The target is a TfoX-like protein from Camelimonas, possibly just one domain of it, and the binder is a nanobody. The site is a largely helical surface with a short loop along one edge. Nothing here is measured in a lab: structures and outcomes alike are computer predictions.

Target sequence: MAWDPELERHIRAALDGLPWLGEKRMFGGLAWMVEGNMLCAAIKPGLMARVGKAAEAEMLALPGVGPMGAGARRMGGWVLAGEDAWRDGDVRQRLLSTAMAHVMALPPKQP

Starting nanobody: QVQLQESGGGLVQAGGSLRLSCAGSGRTLGLNFLAWFRQAPGKEREFVSSIEYGYDDSVYRDSVKGRFTIARDNAANAVYLQMNSLKPEDTAVYYCAAINLPQSKMYWGQGTQVTVSS

Folding the sequences together gives this model.
């Protein structure tokens, strides 16, 4: 299994009741989409969240949260929460709400 | 159990202002974030603005940034959208929405019409 099923359970507890969200296999994991824009994903290293460049520095200051990618492959506006971070309910909630606020403001894409 | 009621829509000339209100029931408005969406005739619904409880951050669609301001009034159990420098392209039905991520729930109001004449 490429991602922790407990991480998936936490994400579903927050998101499954929101009727406009979709799911898609991406990045070797399971991604949640808002009108065709990726919100977050459960991947092997942890919870990947699209928080946006404006909020990135604040999210990186949370314990156990780091950048997504390295060097030339760094994805600006994305963060990665490792196991200690995504198991922390306060950190996980802050990441998901920040990502939701950012992604809702993006223009829709086709699914 | 969460009910949302928008008010404050109407007809206004371009360059004018309106203030929309969204009144909620119970304490649900204090737990999550609130958002405004709008839908013009023949177009898809689009995000306008959001505000998150407990944080001093609000988010705006680029086309309204600097003209619209979202604000929360916890004592009145309400959220407002102050719309300044209105343009005909702002004409739409405006919907209030509440999102409760811990319970994975989203609630919508019934909508209020905003019409901006040239």
């Amino acid at each position: 299994m490429a991602w922790d099923p407990e991480l998936e359970r936490h994400i579903r507890a927050a998101l499954d009741g929101l009727p406009w969200l979709g799911e898609k296999r991406m990045f070797g994991g399971l991604a949640w989409m808002v009108e065709g824009n990726m919100l977050c994903a459960a991947i092997k290293p942890g919870l990947m969240a699209r928080v946006g460049k404006a909020a990135e520095a604040e999210m990186l200051a949370l314990p156990g949260v780091g950048p997504m990618g390295a060097g030339a492959r760094r994805m600006g506006g994305w963060v990665l929460a490792g196991e200690d971070a995504w198991r922390d309910g306060d950190v996980r909630q802050r990441l998901l709400s920040t990502a939701m606020a950012h992604v809702m403001a993006l223009p829709p894409k086709q699914p | 159990q969460v009910q949302l009621q928008e008010s404050g829509g109407g007809l206004v000339q371009a360059g004018g202002s309106l203030r929309l209100s969204c009144a909620g029931s119970g304490r649900t408005l204090g737990l999550n974030f609130l958002a405004w969406f709008r839908q013009a005739p023949g177009k898809e619904r689009e995000f306008v603005s959001s505000i998150e409880y407990g944080y001093d951050d609000s988010v705006y669609r680029d086309s309204v940034k600097g003209r619209f301001t979202i604000a929360r009034d916890n004592a009145a159990n309400a959220v407002y959208l102050q719309m300044n420098s209105l343009k005909p392209e702002d004409t739409a039905v405006y919907y209030c929405a509440a999102i409760n991520l811990p319970q994975s729930k989203m609630y919508w109001g019934q909508g209020t019409q905003v019409t901006v004449s040239s």

Numbering runs sequentially along each chain and follows no antibody scheme. Each step makes one substitution in the baseline, meaning the best design so far.

Step 1 is p.Tyr55Phe, in CDR2, where the tyrosine rests against the target's Arg94. All told, the variant is predicted to bind more weakly. No reliable complex emerges, so there are no new contacts to read. Only a hydroxyl is removed, and the tyrosine's packing doesn't explain why that matters.

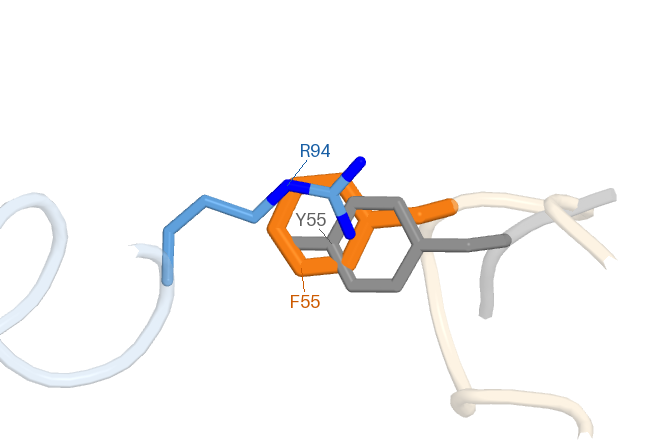
The p.Tyr55Phe substitution beside target Arg94, with the old side chain gray, the new one orange and target residues blue. In every panel, a dashed line is a polar contact in that particular model; some don't hold up in repeat predictions, and the text doesn't count them.

Step 2, p.Ile99Thr, changes a CDR3 residue that leans on the target's Met104. In the prediction, it appears to compromise binding, and the nanobody's placement becomes uncertain. Threonine keeps the branched shape but is smaller and more polar, probably a poorer partner for a greasy methionine.

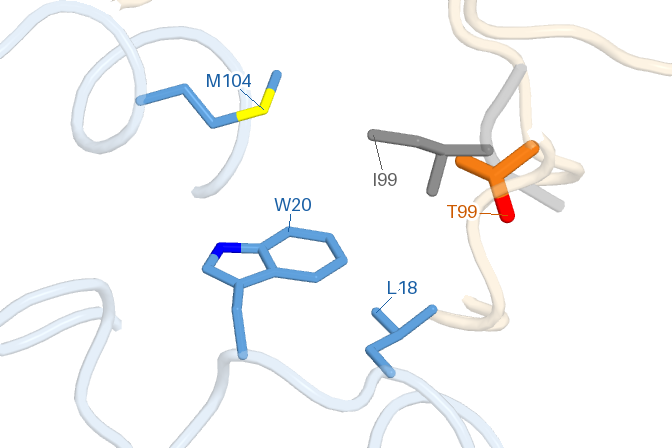
The p.Ile99Thr variant laid onto the baseline's pose, with target Leu18, Trp20 and Met104.

Step 3, p.Tyr55Ile, replaces the ring lying against the target's Arg94 with a branched aliphatic group. Basically, it pushes predicted binding downward. The docking is again unreliable. This baseline may depend on the tyrosine's particular fit, though the contacts can't confirm that.

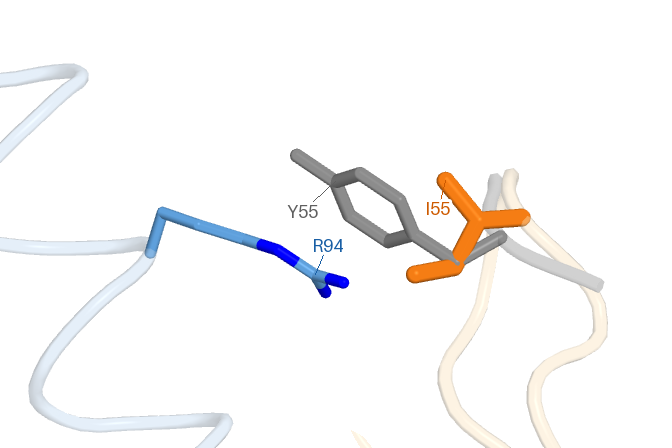
The p.Tyr55Ile variant laid onto the baseline's pose, with target Arg94.

Step 4, p.Ile99Asn, puts an amide in place of the isoleucine touching the target's Met104. For predicted affinity, this is a decline from the baseline, with no trustworthy binding geometry. As with threonine, the likely cost is trading hydrophobic contact for a polar group that prefers water.

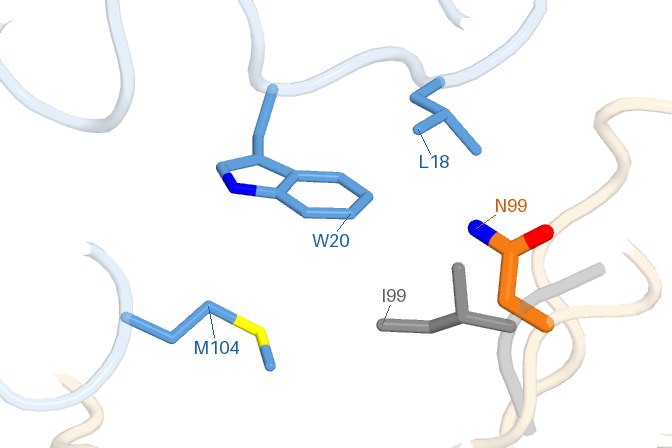
The p.Ile99Asn variant laid onto the baseline's pose, with target Leu18, Trp20 and Met104.

Step 5 is p.Ser104Thr, in CDR3. The serine hydrogen-bonds to the target backbone at Ala14, Leu15, Asp16 and Gly17, and nestles against the first two. From what the model says, the substitution likely diminishes binding. The complex can't be placed with confidence. Threonine still has a hydroxyl, so I suspect its extra methyl crowds the backbone or turns that hydroxyl away.

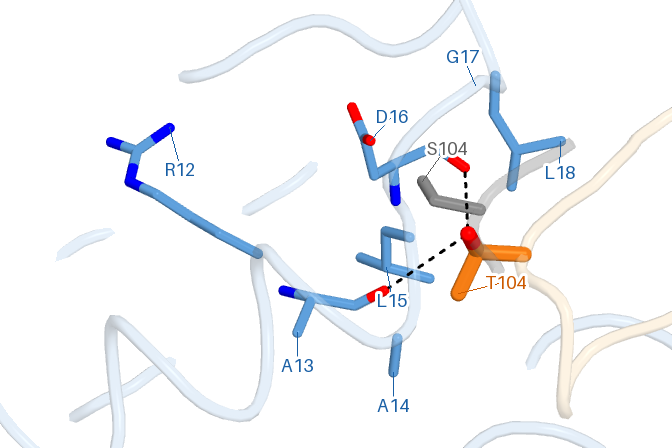
The p.Ser104Thr substitution beside target residues Arg12 through Leu18.

Step 6, p.Ser104Ala, removes the hydroxyl from that same backbone-binding serine. It is worth a look because it impairs predicted binding without adding bulk. No dependable pose results. Together with threonine, this suggests that the position needs both small size and a hydrogen-bonding group.

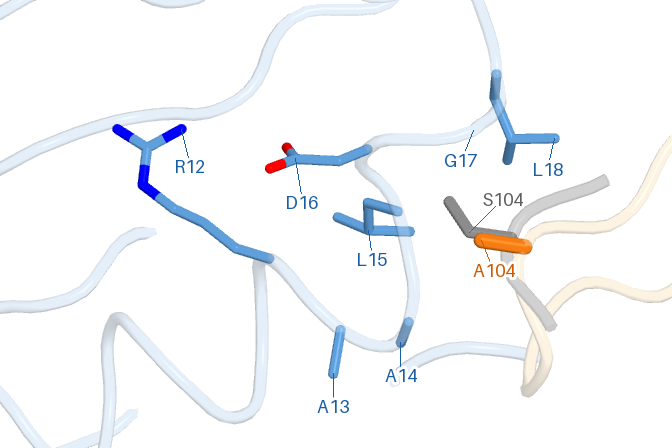
The p.Ser104Ala substitution beside target residues Arg12 through Leu18.

Step 7, p.Asp57Asn, neutralizes a CDR2 aspartate that forms a salt bridge with the target's Arg94. All told, the variant is predicted to bind more strongly, and it becomes the baseline. The bridge is gone and Asn57 only grazes the target's Ala101, while the nanobody's Leu101 gains contact with the target's Met100. Salt bridges can yield little once the cost of shedding water is paid, so giving this one up may allow better packing elsewhere.

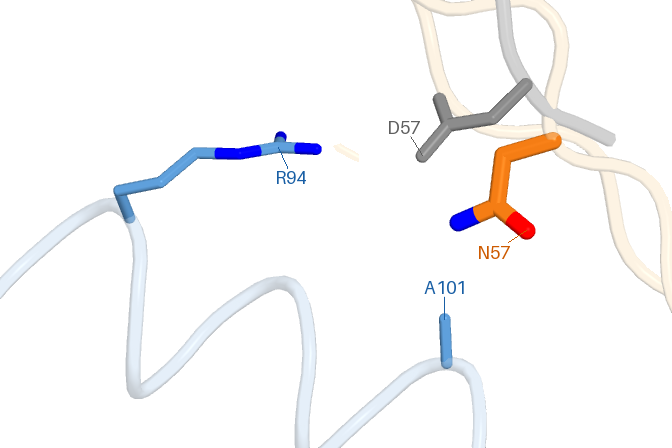
The p.Asp57Asn substitution with target Arg94 and Ala101.

Step 8, p.Ser104Glu, puts a long, charged side chain where the serine meets the target backbone from Ala14 to Gly17. By the calculation, it appears to compromise binding severely, leaving no credible pose. Glutamate is probably too large, and it can't donate a hydrogen bond to a backbone carbonyl.

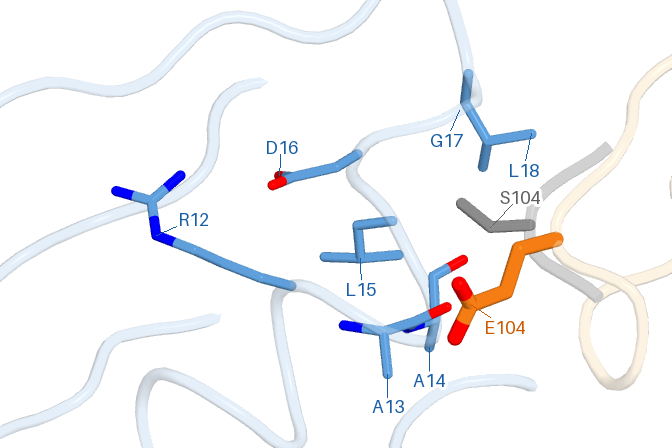
The p.Ser104Glu variant laid onto the baseline's pose, with target residues Arg12 through Leu18.

Step 9, p.Tyr55Glu, swaps the ring against the target's Arg94 for an acid. Basically, it pushes predicted binding sharply downward. You might expect a salt bridge, but no convincing complex forms. Opposite charge seems a poor replacement for nonpolar contact here.

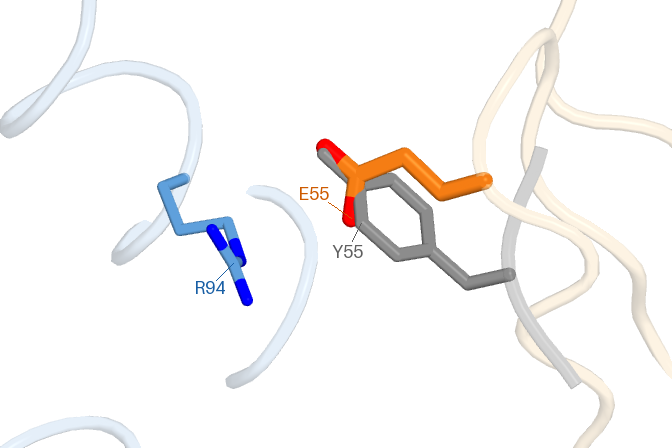
The p.Tyr55Glu substitution beside target Arg94.

Step 10, p.Ser104Tyr, replaces the serine bonded to the target's Ala14 to Gly17 stretch with an aromatic residue. Predicted affinity shows a steep decline from the baseline, and the binding mode is unresolved. Tyrosine's hydroxyl sits at the far end of a ring, presumably much too far out to do the serine's job.

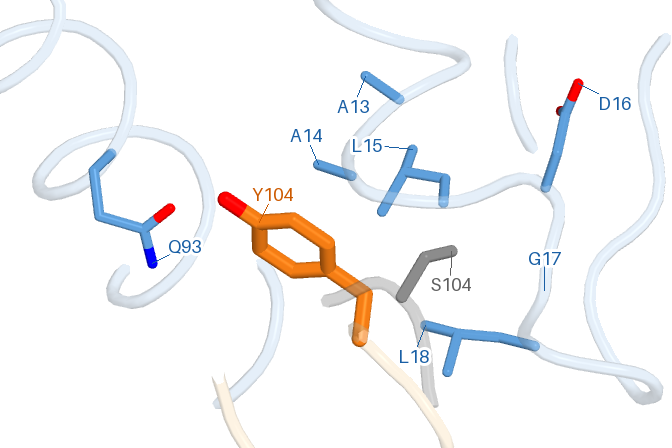
The p.Ser104Tyr variant laid onto the baseline's pose, with target residues Ala13 through Leu18 and Gln93.

Step 11 is p.Phe33Ile, in CDR1, where the phenylalanine currently contacts the target's Ser97, Met100 and Ala101. From what the model says, it likely enhances binding a great deal, and it is carried forward. Ile33 keeps the contacts with Ser97 and Met100. Elsewhere, the nanobody's Glu52 now packs against the target's Ser97 and hydrogen-bonds to the backbone of Thr98, and the nanobody's Ile99 reaches the target's Leu18. My reading is that a smaller hydrophobic side chain lets the neighboring loops settle closer.

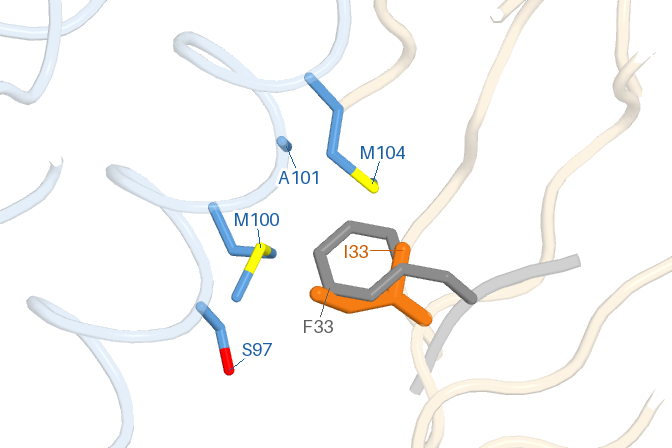
The p.Phe33Ile substitution with target Ser97, Met100, Ala101 and Met104.

Step 12, p.Asn100Ser, alters a CDR3 residue with no consistent target contact. It is worth a look because it improves predicted binding anyway, giving a new baseline. Ser100 makes no lasting contact either, but Ile33 picks up the target's Ala101 and Met104, and Glu52 adds a hydrogen bond to the target's Thr98. The effect is presumably indirect, perhaps through the shape of CDR3.

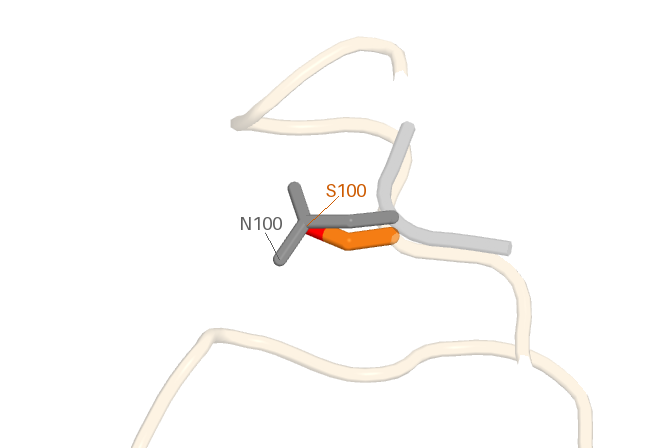
The p.Asn100Ser substitution, with no target residue close enough to draw.

Step 13 applies p.Tyr55Ile to this newer baseline, where the tyrosine still rests on the target's Arg94. All told, the variant is predicted to bind about the same, and the tyrosine stays. Ile55 touches Arg94 and also the target's Glu58. The same substitution hurt in step 3, so the interface may now be secure enough elsewhere to tolerate it. A verdict on a substitution depends on its background.

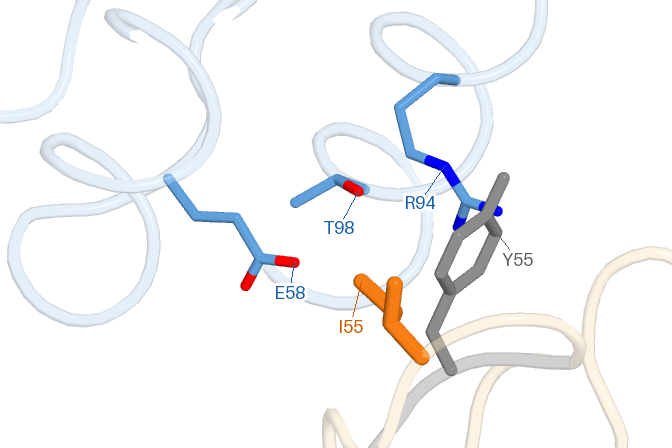
The p.Tyr55Ile substitution with target Glu58, Arg94 and Thr98.

Step 14, p.Ile99Pro, changes the isoleucine that now touches both Leu18 and Met104 of the target. In the prediction, it appears to compromise binding badly, and no clear docking survives. Proline has less hydrophobic reach and restricts the backbone, so it may both lose the packing and distort CDR3.

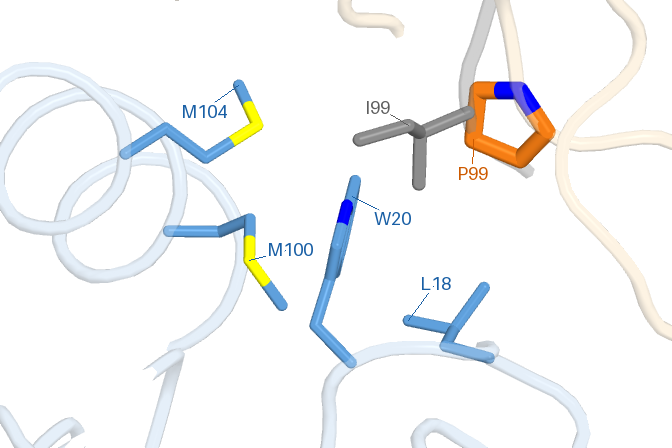
The p.Ile99Pro variant laid onto the baseline's pose, with target Leu18, Trp20, Met100 and Met104.

Step 15, p.Glu52Asp, shortens a CDR2 residue that hydrogen-bonds to the target's Ser97 and Thr98 and lies against both, as well as Ala101. Basically, it moves predicted binding nowhere much, and it isn't kept. Asp52 holds no consistent contact with the target. Those hydrogen bonds apparently add little on balance, perhaps because water serves the same groups about as well.

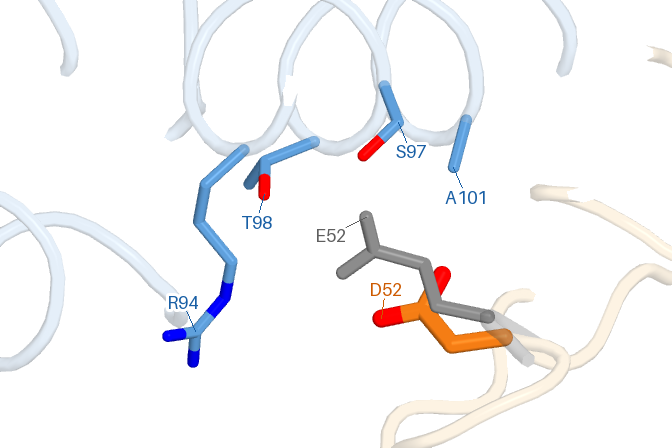
The p.Glu52Asp substitution with target Arg94, Ser97, Thr98 and Ala101.

Step 16, p.Thr28Leu, changes a CDR1 residue that has no regular contact with the target. Predicted affinity shows no real departure from the baseline, which stands. The leucine doesn't engage the target either, so its extra hydrophobic surface presumably has nothing to work with.

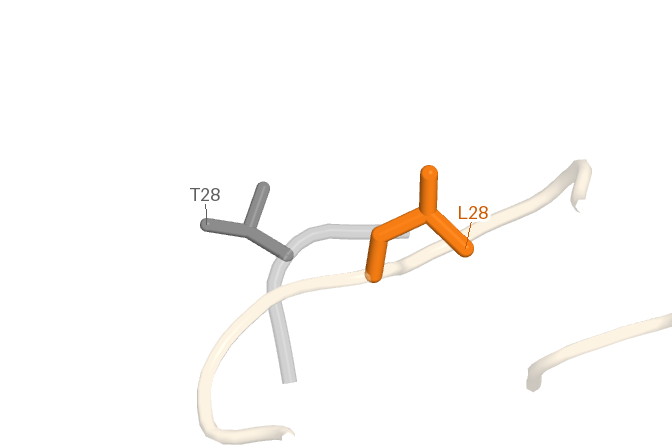
The p.Thr28Leu substitution, with no target residue within drawing range.

Step 17, p.Met106Trp, enlarges a CDR3 residue lying on the target's Pro19 and Trp20. From what the model says, it likely diminishes binding. The tryptophan keeps both contacts and adds the target's Leu18 and Met104, so touching more isn't enough. A rigid ring may fit this loop less comfortably than flexible methionine does.

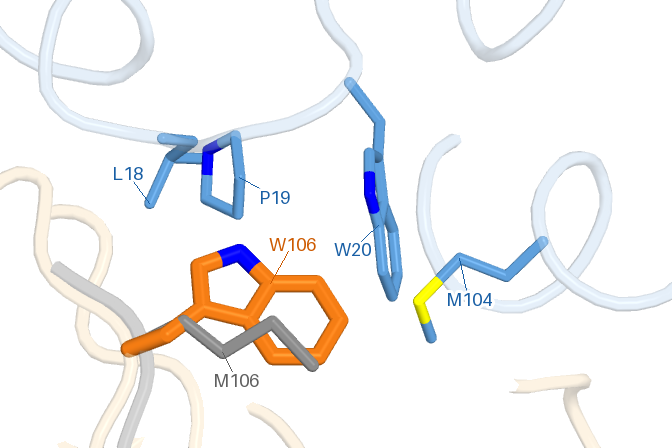
The p.Met106Trp substitution with target Leu18, Pro19, Trp20 and Met104.

Step 18, p.Ser104Phe, replaces the serine that still bonds to the target backbone from Ala14 to Gly17 and sits against Ala14. It is worth a look because it heavily impairs predicted binding even in this improved baseline. No believable pose remains. The ring has no hydroxyl to offer and is probably too bulky as well.

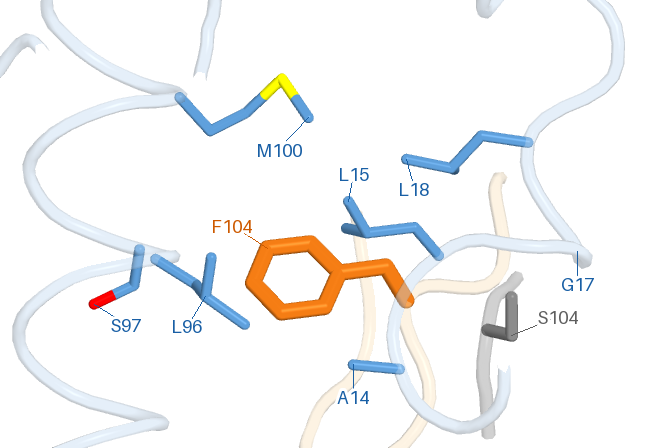
The p.Ser104Phe substitution with target Ala14, Leu15, Gly17, Leu18, Leu96, Ser97 and Met100.

Step 19, p.Ser104Met, puts a flexible hydrophobic chain in place of that serine and its bonds to the target's Ala14 to Gly17 backbone. All told, the variant is predicted to bind far more weakly. The methionine contacts the target's Ala14, Leu15, Leu18, Leu96, Ser97 and Met100, but the serine's network shrinks to a backbone-to-backbone hydrogen bond with Ala14. The nanobody's Glu52 also loses packing and a hydrogen bond with the target's Thr98, and Ile99 loses the target's Leu18. Making room for methionine seems to unseat the binder, and the new packing doesn't compensate.

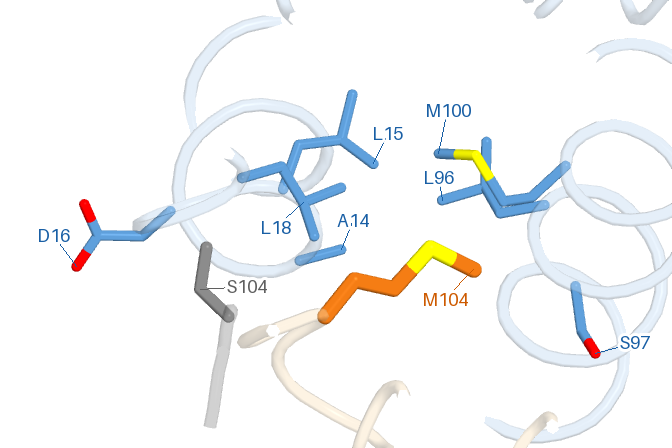
The p.Ser104Met substitution with target Ala14, Leu15, Asp16, Leu18, Leu96, Ser97 and Met100.

The best design overall is the baseline from step 12, carrying p.Phe33Ile, p.Asp57Asn and p.Asn100Ser. It is predicted to bind far better than the starting nanobody, and its interface is modelled with confidence.

Final nanobody: QVQLQESGGGLVQAGGSLRLSCAGSGRTLGLNILAWFRQAPGKEREFVSSIEYGYDNSVYRDSVKGRFTIARDNAANAVYLQMNSLKPEDTAVYYCAAISLPQSKMYWGQGTQVTVSS

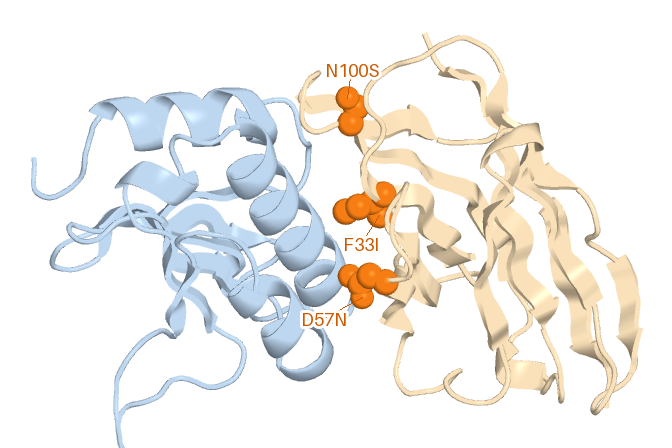
The whole final complex, with the target pale blue, the nanobody pale orange and side chains that differ from the start as orange spheres.

So what does this target want? The predictions favor a small hydrogen-bonding side chain against its Ala14 to Gly17 backbone, supplied by the nanobody's Ser104, which outperforms every replacement tried. Around that anchor they favor moderately sized hydrophobic residues: Ile33 on the target helix from Ser97 to Met104, Ile99 against the target's Leu18 and Met104, and Met106 on its Pro19 and Trp20. The nanobody's Phe47, Val59, Leu101 and Pro102 also line that helix, though their contributions are untested.

Near the target's Arg94, the predictions favor neutral side chains, with tyrosine at binder position 55 (or isoleucine in the improved design) and asparagine at 57. Serine beats asparagine at binder position 100, apparently indirectly, while positions 28 and 52 tolerate the substitutions tried. On this computed evidence, avoid replacing Ser104, putting polar residues or proline at 99, placing acids at 55 or 57, and using phenylalanine at 33 or tryptophan at 106.